# Substitutions in a minibinder against an Fn3-like domain-containing protein

The target is an Fn3-like domain-containing protein from Flavobacteriaceae.

Target sequence: MKTIVILLTTLVASIFNSSEKNVEYYQDCNAELAVEKDRSFKSADEDGASFTLILTNTSSKEATYTLSTRNLSEPCNNSYDKSTAANVNLNVSIQTNTLKGPSENKITLKSGQEYKFVVNVTVPKGTKYNTWSCIDVEAKSENCSAITKTRLSVFVPDPTEG

Starting binder sequence: NDDDDDGDDEEIKKLDEEERKLFRRAKRIFLKEDDPNWKEKLQMMQDFLEERKKARRERRRRRREQ

Predicted starting complex, target first:
Amino acid sequence: MKTIVILLTTLVASIFNSSEKNVEYYQDCNAELAVEKDRSFKSADEDGASFTLILTNTSSKEATYTLSTRNLSEPCNNSYDKSTAANVNLNVSIQTNTLKGPSENKITLKSGQEYKFVVNVTVPKGTKYNTWSCIDVEAKSENCSAITKTRLSVFVPDPTEG
Amino acid sequence: NDDDDDGDDEEIKKLDEEERKLFRRAKRIFLKEDDPNWKEKLQMMQDFLEERKKARRERRRRRREQ
């Protein structure tokens, strides 16, 4: 009898928790920011590295997004490299449509519309080799407080190590 | 001849360093190429090198116990 009551209580709690999710927030402000071909890890040599990103307005309304990047100050936590080394700062720039100019970094997308843009990464002179840089690329909708983001991971190899 | 604990430690450090260099080279190459399997290749290399590292430490531990 006590065992049956415990099982019923657990089942009710599980159903209750699931039903309290805020579906409205999901429907109103959704966007997706993905790296083309899921290629979010690259090495940067003297030529740097470039990532192609795809922003999709998955909401039901037209939206205007401000694009930005942020170097992480924490060590990269990559499953492919268990290094705890401090994250290095690289030069990061967003290459958008030339009609908007690089200083604005805004894009307006209809519902379901995609926009491709490039994030260029270059290595400053004097950067330590055999380090990582983790970079968040962010798209913030003017209509919502939520920020859609994805992470790029850049390895800085020693050019003298064959 | 008794393999000195310092000598064994030095050999392990040397092999660890050589394998770190190998992994750094793999990172440069695999992350540079447009290979759709780069995640799997890098993970396989990481797993392989970890197993070698564990094996070296386990063998050294057994020798010290004898």
């Amino acid at each position: 009898m006590k065992t049956i009551v415990i099982l019923l209580t657990t089942l009710v709690a599980s159903i209750f928790n699931s039903s309290e999710k805020n579906v409205e927030y999901y429907q109103d402000c959704n966007a997706e920011l993905a790296v083309e071909k899921d290629r979010s890890f690259k090495s940067a040599d003297e030529d740097g590295a470039s990532f192609t990103l795809i922003l999709t307005n998955t909401s039901s309304k037209e939206a205007t997004y401000t694009l930005s990047t942020r170097n992480l100050s924490e060590p990269c936590n990559n499953s492919y490299d268990k290094s705890t080394a401090a994250n290095v700062n690289l030069n990061v720039s967003i290459q958008t449509n030339t009609l908007k100019g690089p200083s604005e970094n805004k894009i307006t997308l209809k519902s379901g519309q995609e926009y491709k843009f490039v994030v260029n990464v270059t290595v400053p002179k004097g950067t330590k080799y055999n380090t990582w840089s983790c970079i968040d690329v962010e798209a913030k909708s003017e209509n919502c407080s939520a920020i859609t983001k994805t992470r790029l991971s850049v390895f800085v190899p020693d050019p003298t190590e064959g | 001849n008794d393999d000195d604990d310092d000598g064994d430690d030095e050999e392990i450090k040397k092999l660890d360093e050589e394998e770190r260099k190998l992994f750094r080279r793999a990172k440069r190459i695999f992350l540079k190429e447009d290979d759709p399997n780069w995640k799997e290749k890098l993970q396989m290399m990481q797993d392989f090198l970890e197993e070698r590292k564990k094996a070296r430490r386990e063998r050294r531990r057994r020798r010290r116990e004898q």

Every structure and every change in binding described here is computed, not measured.

## D34I

What is the expected effect of D34I on binding? It is expected to diminish binding relative to the template, the best design so far, which for now is the starting binder.

D34, in the loop between the binder's two helices, forms a salt bridge with target R39. Isoleucine cannot pair with that charge, which may be why the variant has no reliable pose. D34 stays.

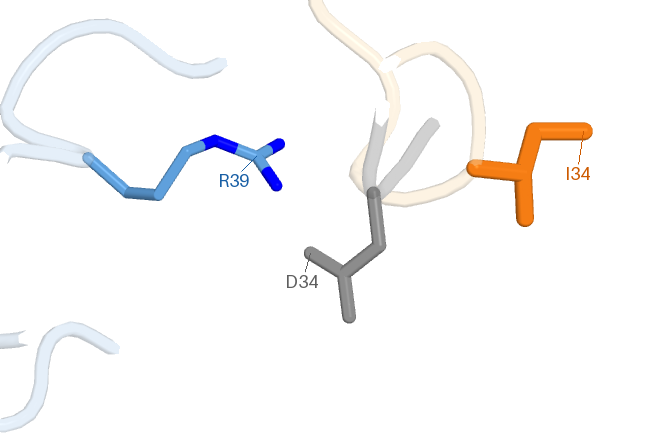
D34I near target R39, with the old side chain in gray, the new one in orange and target residues in blue. Each close-up shows one of several predicted models, with close polar atoms joined by dashes; the text goes by what most predictions agree on, which may be fewer bonds.

## R24E and D34P

How do R24E and D34P together alter recognition of the target? Predicted recognition worsens.

R24, in the first helix, hydrogen-bonds to target N130 and pairs with target E161. Glutamate could repel E161, while proline removes the charge at 34 and constrains the loop. The variant cannot be placed with confidence, and either substitution could be responsible. Neither is kept.

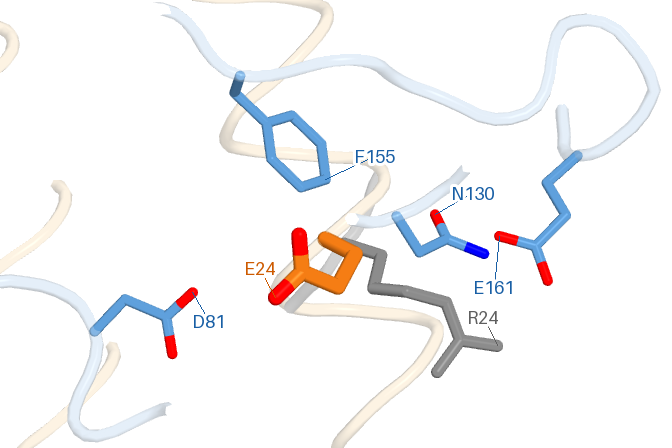
R24E, with the variant laid onto the template's pose, near target D81, N130, F155 and E161.

## K27L

Does K27L enhance binding? Yes, it is predicted to.

In the first helix, K27 lies against target F155 and forms a salt bridge with target D81. Leucine gives up the bridge but nestles among target Y80, W132 and F155. A nonpolar side chain probably suits these aromatic rings well enough to outweigh that loss and others nearby. K27L enters the template.

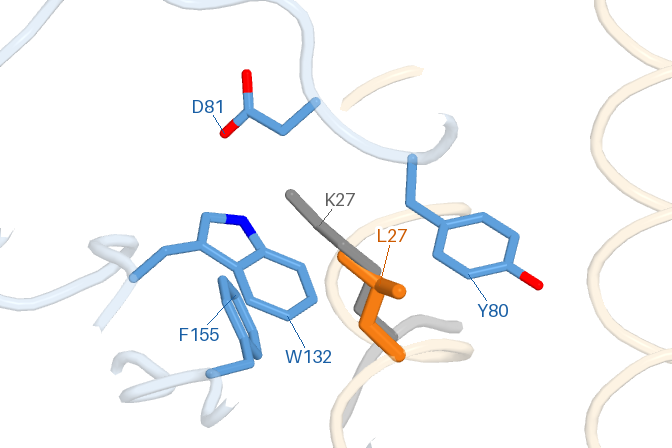
K27L with target Y80, D81, W132 and F155.

## E33S

Would E33S make a stronger or a weaker candidate? Neither; the two seem equivalent in the prediction.

This loop residue hydrogen-bonds to target R39 through its backbone, and serine does the same, so the side chain probably matters little. The template keeps E33.

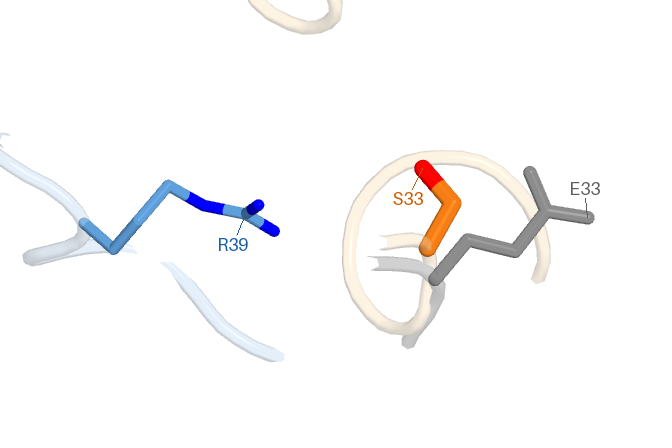
E33S beside target R39.

## L27S

Would L27S be preferred over the template? No, the template is predicted to bind far better.

Serine is too small and polar to replace leucine against target Y80, W132 and F155, and no dependable pose emerges. Together with K27L, this suggests that the aromatic patch needs nonpolar bulk. L27 stays.

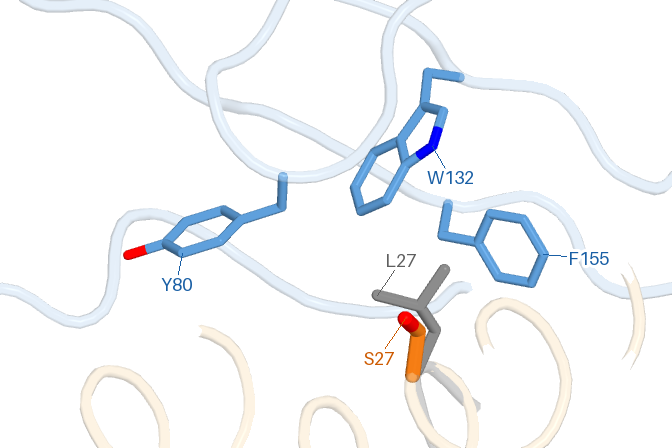
L27S with target Y80, W132 and F155.

## L31G

What should we expect of L31G? It is expected to enhance binding.

Near the end of the first helix, L31 touches target F41, K42, S43 and W132, and its backbone hydrogen-bonds to target R39 and S43. Glycine retains only the backbone-to-backbone bond with S43, so its own contacts do not explain the gain. However, binder L27 now reaches target F41, and binder K39 regains target Y80. Removing the side chain may let the binder settle more comfortably against the target's strands. L31G joins the template.

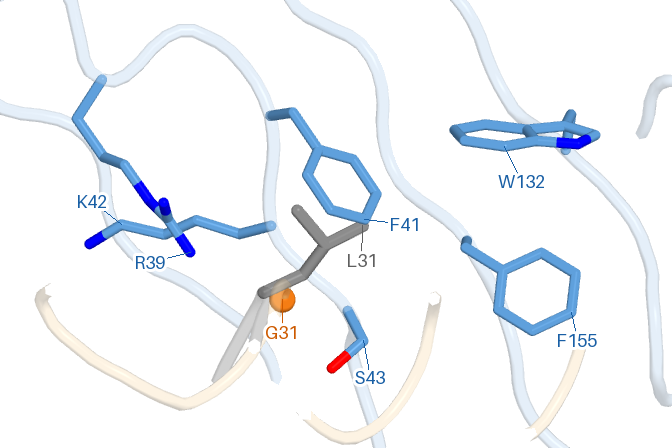
L31G with target R39, F41, K42, S43, W132 and F155.

## Q43E

How does Q43E alter recognition? Predicted recognition is essentially unchanged.

Q43, in the binder's second helix, rests on target Y80 and hydrogen-bonds to both the side chain and backbone of target S79. Glutamate, similar in shape but lacking the amide donor, loses the backbone bond and keeps the rest. Q43 is retained.

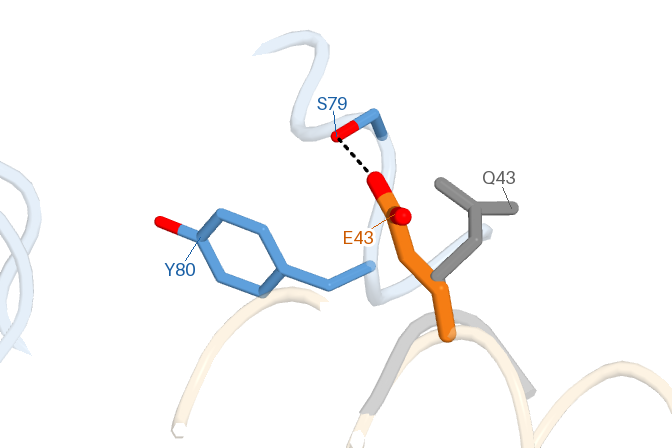
Q43E beside target S79 and Y80.

## L42M

Does L42M enhance binding? No, it reduces predicted binding.

From the second helix, L42 presses against target F41 and Y80. Methionine holds no lasting contact, and binder K39 and Q43 also slip off Y80. Branched leucine probably fits these rings better than a more flexible chain does, so hydrophobicity alone seems insufficient. L42 stays.

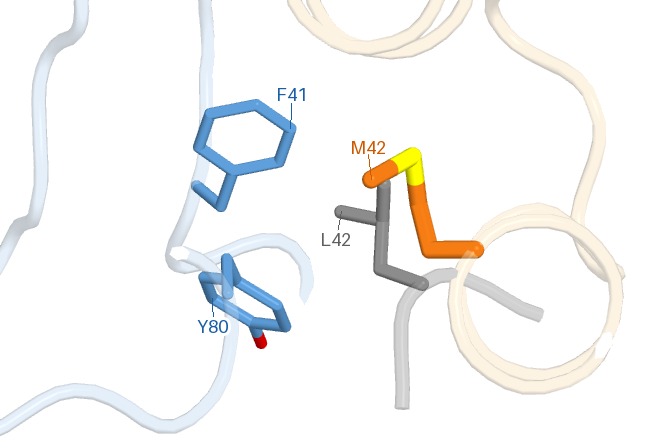
L42M with target F41 and Y80.

## R28E

Is the R28E variant a stronger or a weaker candidate? Weaker, the prediction suggests.

R28, in the first helix, lies against target P157, bonds through its own backbone to target S43, and donates a hydrogen bond to the backbone of target G162. Glutamate keeps the P157 and S43 contacts but loses G162. It also brings negative charge toward an acidic stretch containing target D158 and E161, a plausible cause of the decline. R28 stays.

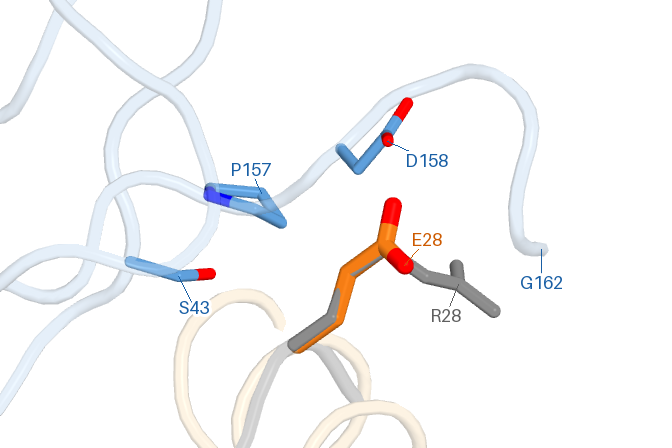
R28E with target S43, P157, D158 and G162.

## R24K and R28S

Would R24K with R28S be preferred for engaging the target? No, the template binds better in the model.

Like arginine, K24 touches target N130 and F155, but its salt bridge goes to target D81 instead of E161. S28 keeps target S43 and P157 while losing G162. Binder K39 and Q43 also leave target Y80. The cost cannot be assigned to either substitution, and both are dropped.

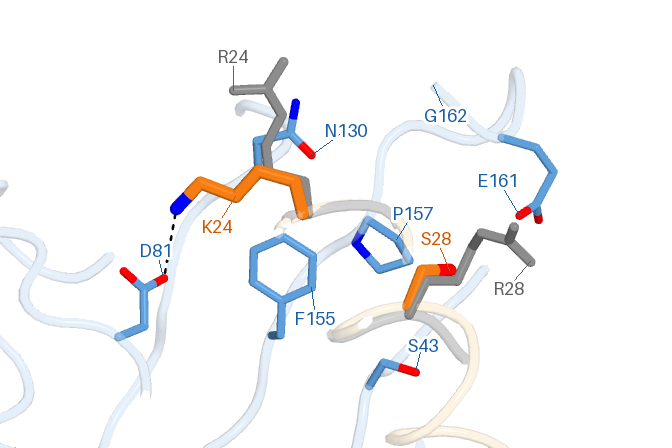
R24K and R28S with target S43, D81, N130, F155, P157, E161 and G162.

## F23Y and R24A

What effect is expected from F23Y with R24A? They are expected to diminish binding.

In the first helix, F23 leans on target D81, whereas tyrosine hydrogen-bonds to the backbone of target Y80. Alanine at 24 scarcely reaches target N130, F155 or E161, all of which arginine engaged. That lost coverage may outweigh the new bond, although the two effects cannot be separated. The template stands.

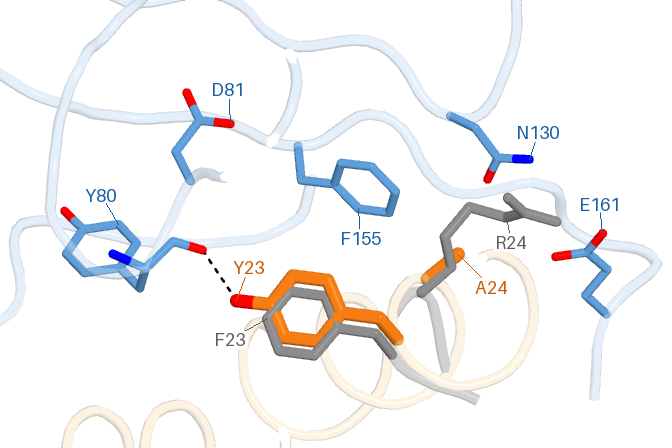
F23Y and R24A with target Y80, D81, N130, F155 and E161.

## W38F

How does W38F change recognition? It worsens in the prediction.

W38, in the binder's second helix, spans target R39, F41 and Y80. Phenylalanine keeps R39 and F41 but falls short of Y80, and the backbone bond from binder D35 to target R39 disappears. Tryptophan's larger ring system seems necessary to bridge these target loops, and it stays.

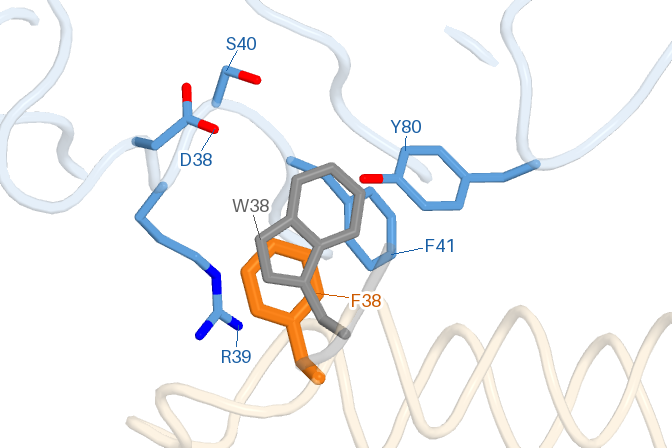
W38F with target D38, R39, S40, F41 and Y80.

## R25N

Does R25N enhance binding? No, predicted binding is about the same.

Arginine and asparagine at this first-helix position both merely graze target E161 and G162. Binder R28 loses its bond to G162 without evident cost, suggesting that this edge of the interface is forgiving. R25 remains.

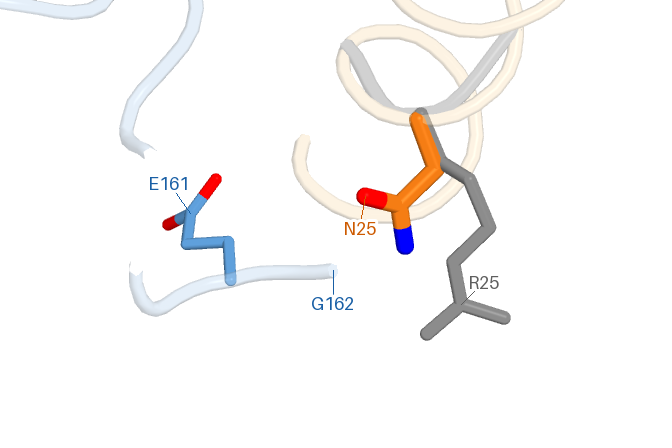
R25N near target E161 and G162.

## F23M and R24N

Would F23M with R24N make a stronger or a weaker candidate? Stronger, according to the prediction.

M23 rests on target D81 as phenylalanine did. N24 still covers target N130 and F155, though the salt bridge with target E161 is gone. Meanwhile, binder R28 gains a hydrogen bond to the E161 backbone, and the backbone of binder G31 gains one to target R39. The pair may seat the helix better, but neither substitution can be credited alone. Both enter the template.

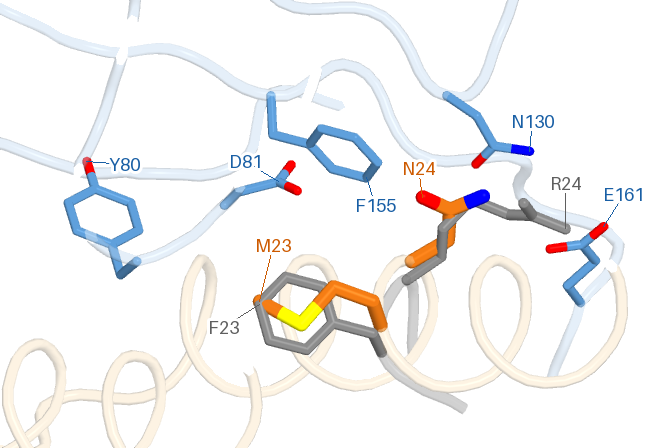
F23M and R24N with target Y80, D81, N130, F155 and E161.

## R28H

Would R28H be preferred over the template? No; neither is predicted to bind better.

Histidine keeps target S43 and P157 but loses arginine's bonds to the target backbone at E161 and G162. Those bonds therefore look dispensable. Glutamate had the same contacts as histidine yet fared worse, which points to its negative charge. R28 is retained.

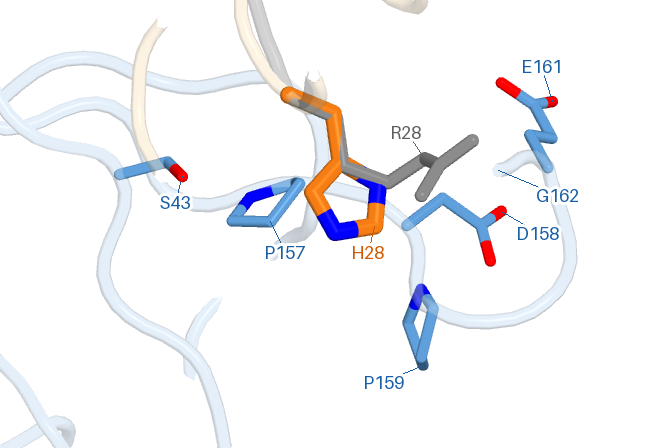
R28H with target S43, P157, D158, P159, E161 and G162.

## K32L

What is the expected effect of K32L? It is expected to diminish binding sharply.

K32, at the end of the first helix, forms a salt bridge with target D45. With leucine, the model finds no convincing pose. The same lysine-to-leucine exchange helped at 27, among aromatic rings, but here the partner is a carboxylate and the charge pair appears to be an anchor. K32 stays.

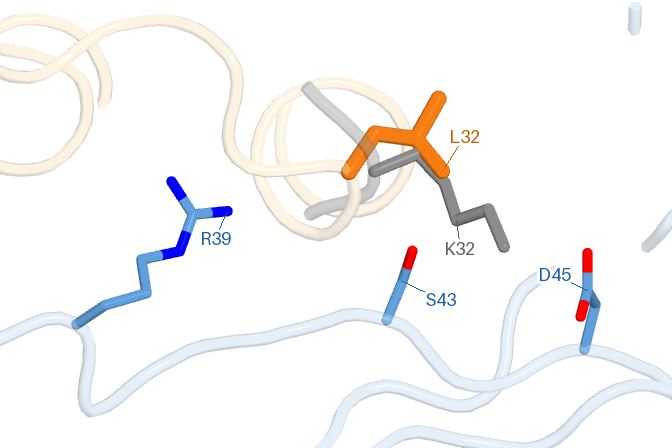
K32L, with the variant laid onto the template's pose, near target R39, S43 and D45.

## Q43T

How does Q43T affect recognition? Predicted recognition hardly changes.

The shorter threonine loses the hydrogen bonds to target S79 and only brushes target Y80. As with Q43E, bonds visible in the model seem to contribute little. Q43 remains.

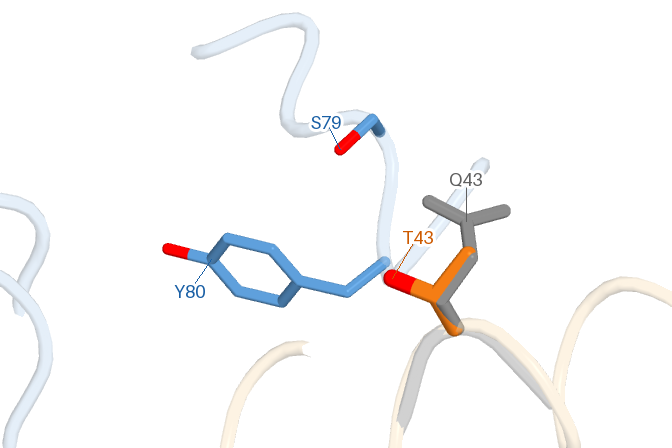
Q43T beside target S79 and Y80.

## R64A

Does R64A enhance binding? No, modelled binding is essentially unaltered.

At the far end of the second helix, neither arginine nor alanine makes sustained contact with the target. The template keeps R64.

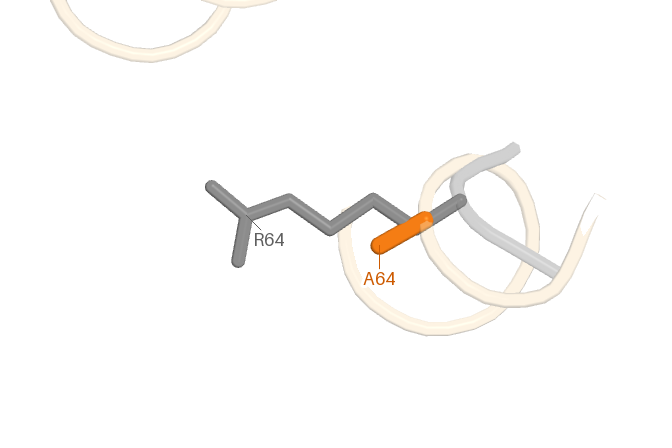
R64A, with no target residue close enough to be drawn.

## The final design

The best design carries F23M, R24N, K27L and L31G. It has a confidently modelled interface and is predicted to bind far better than the starting binder.

Final binder sequence: NDDDDDGDDEEIKKLDEEERKLMNRALRIFGKEDDPNWKEKLQMMQDFLEERKKARRERRRRRREQ

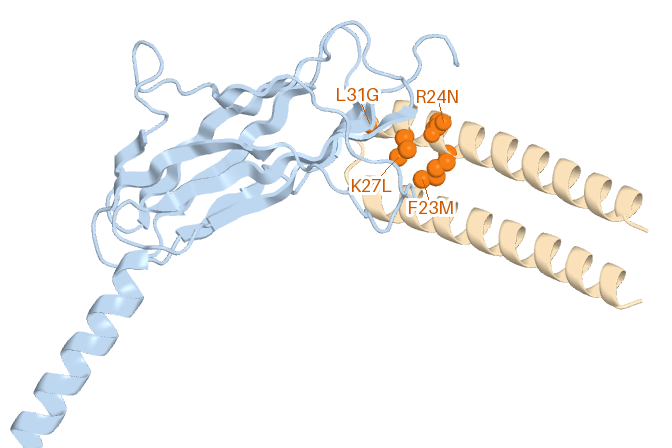
The final complex, with the target in pale blue, the binder in pale orange and side chains that differ from the start as orange spheres.

## What this target wants from a binder

The predictions favor well-fitted nonpolar side chains on the target's aromatic surface: binder L27 against F41, W132 and F155, and binder W38 and L42 against F41 and Y80. They also favor glycine over leucine at binder position 31, where the backbone bonds to target R39 and S43.

Around that core, they favor binder K32 opposite target D45, and retaining binder D34, which paired with target R39 in the starting design. Binder M23 and N24 are favored as a pair, against target D81, N130 and F155. Binder position 28 accepts arginine or histidine, while positions 25, 33, 43 and 64 tolerate the substitutions tried.

The predictions argue against a small polar residue at binder position 27, an acid at 28, a smaller ring at 38, methionine at 42, and nonpolar replacements for the charges at 32 and 34.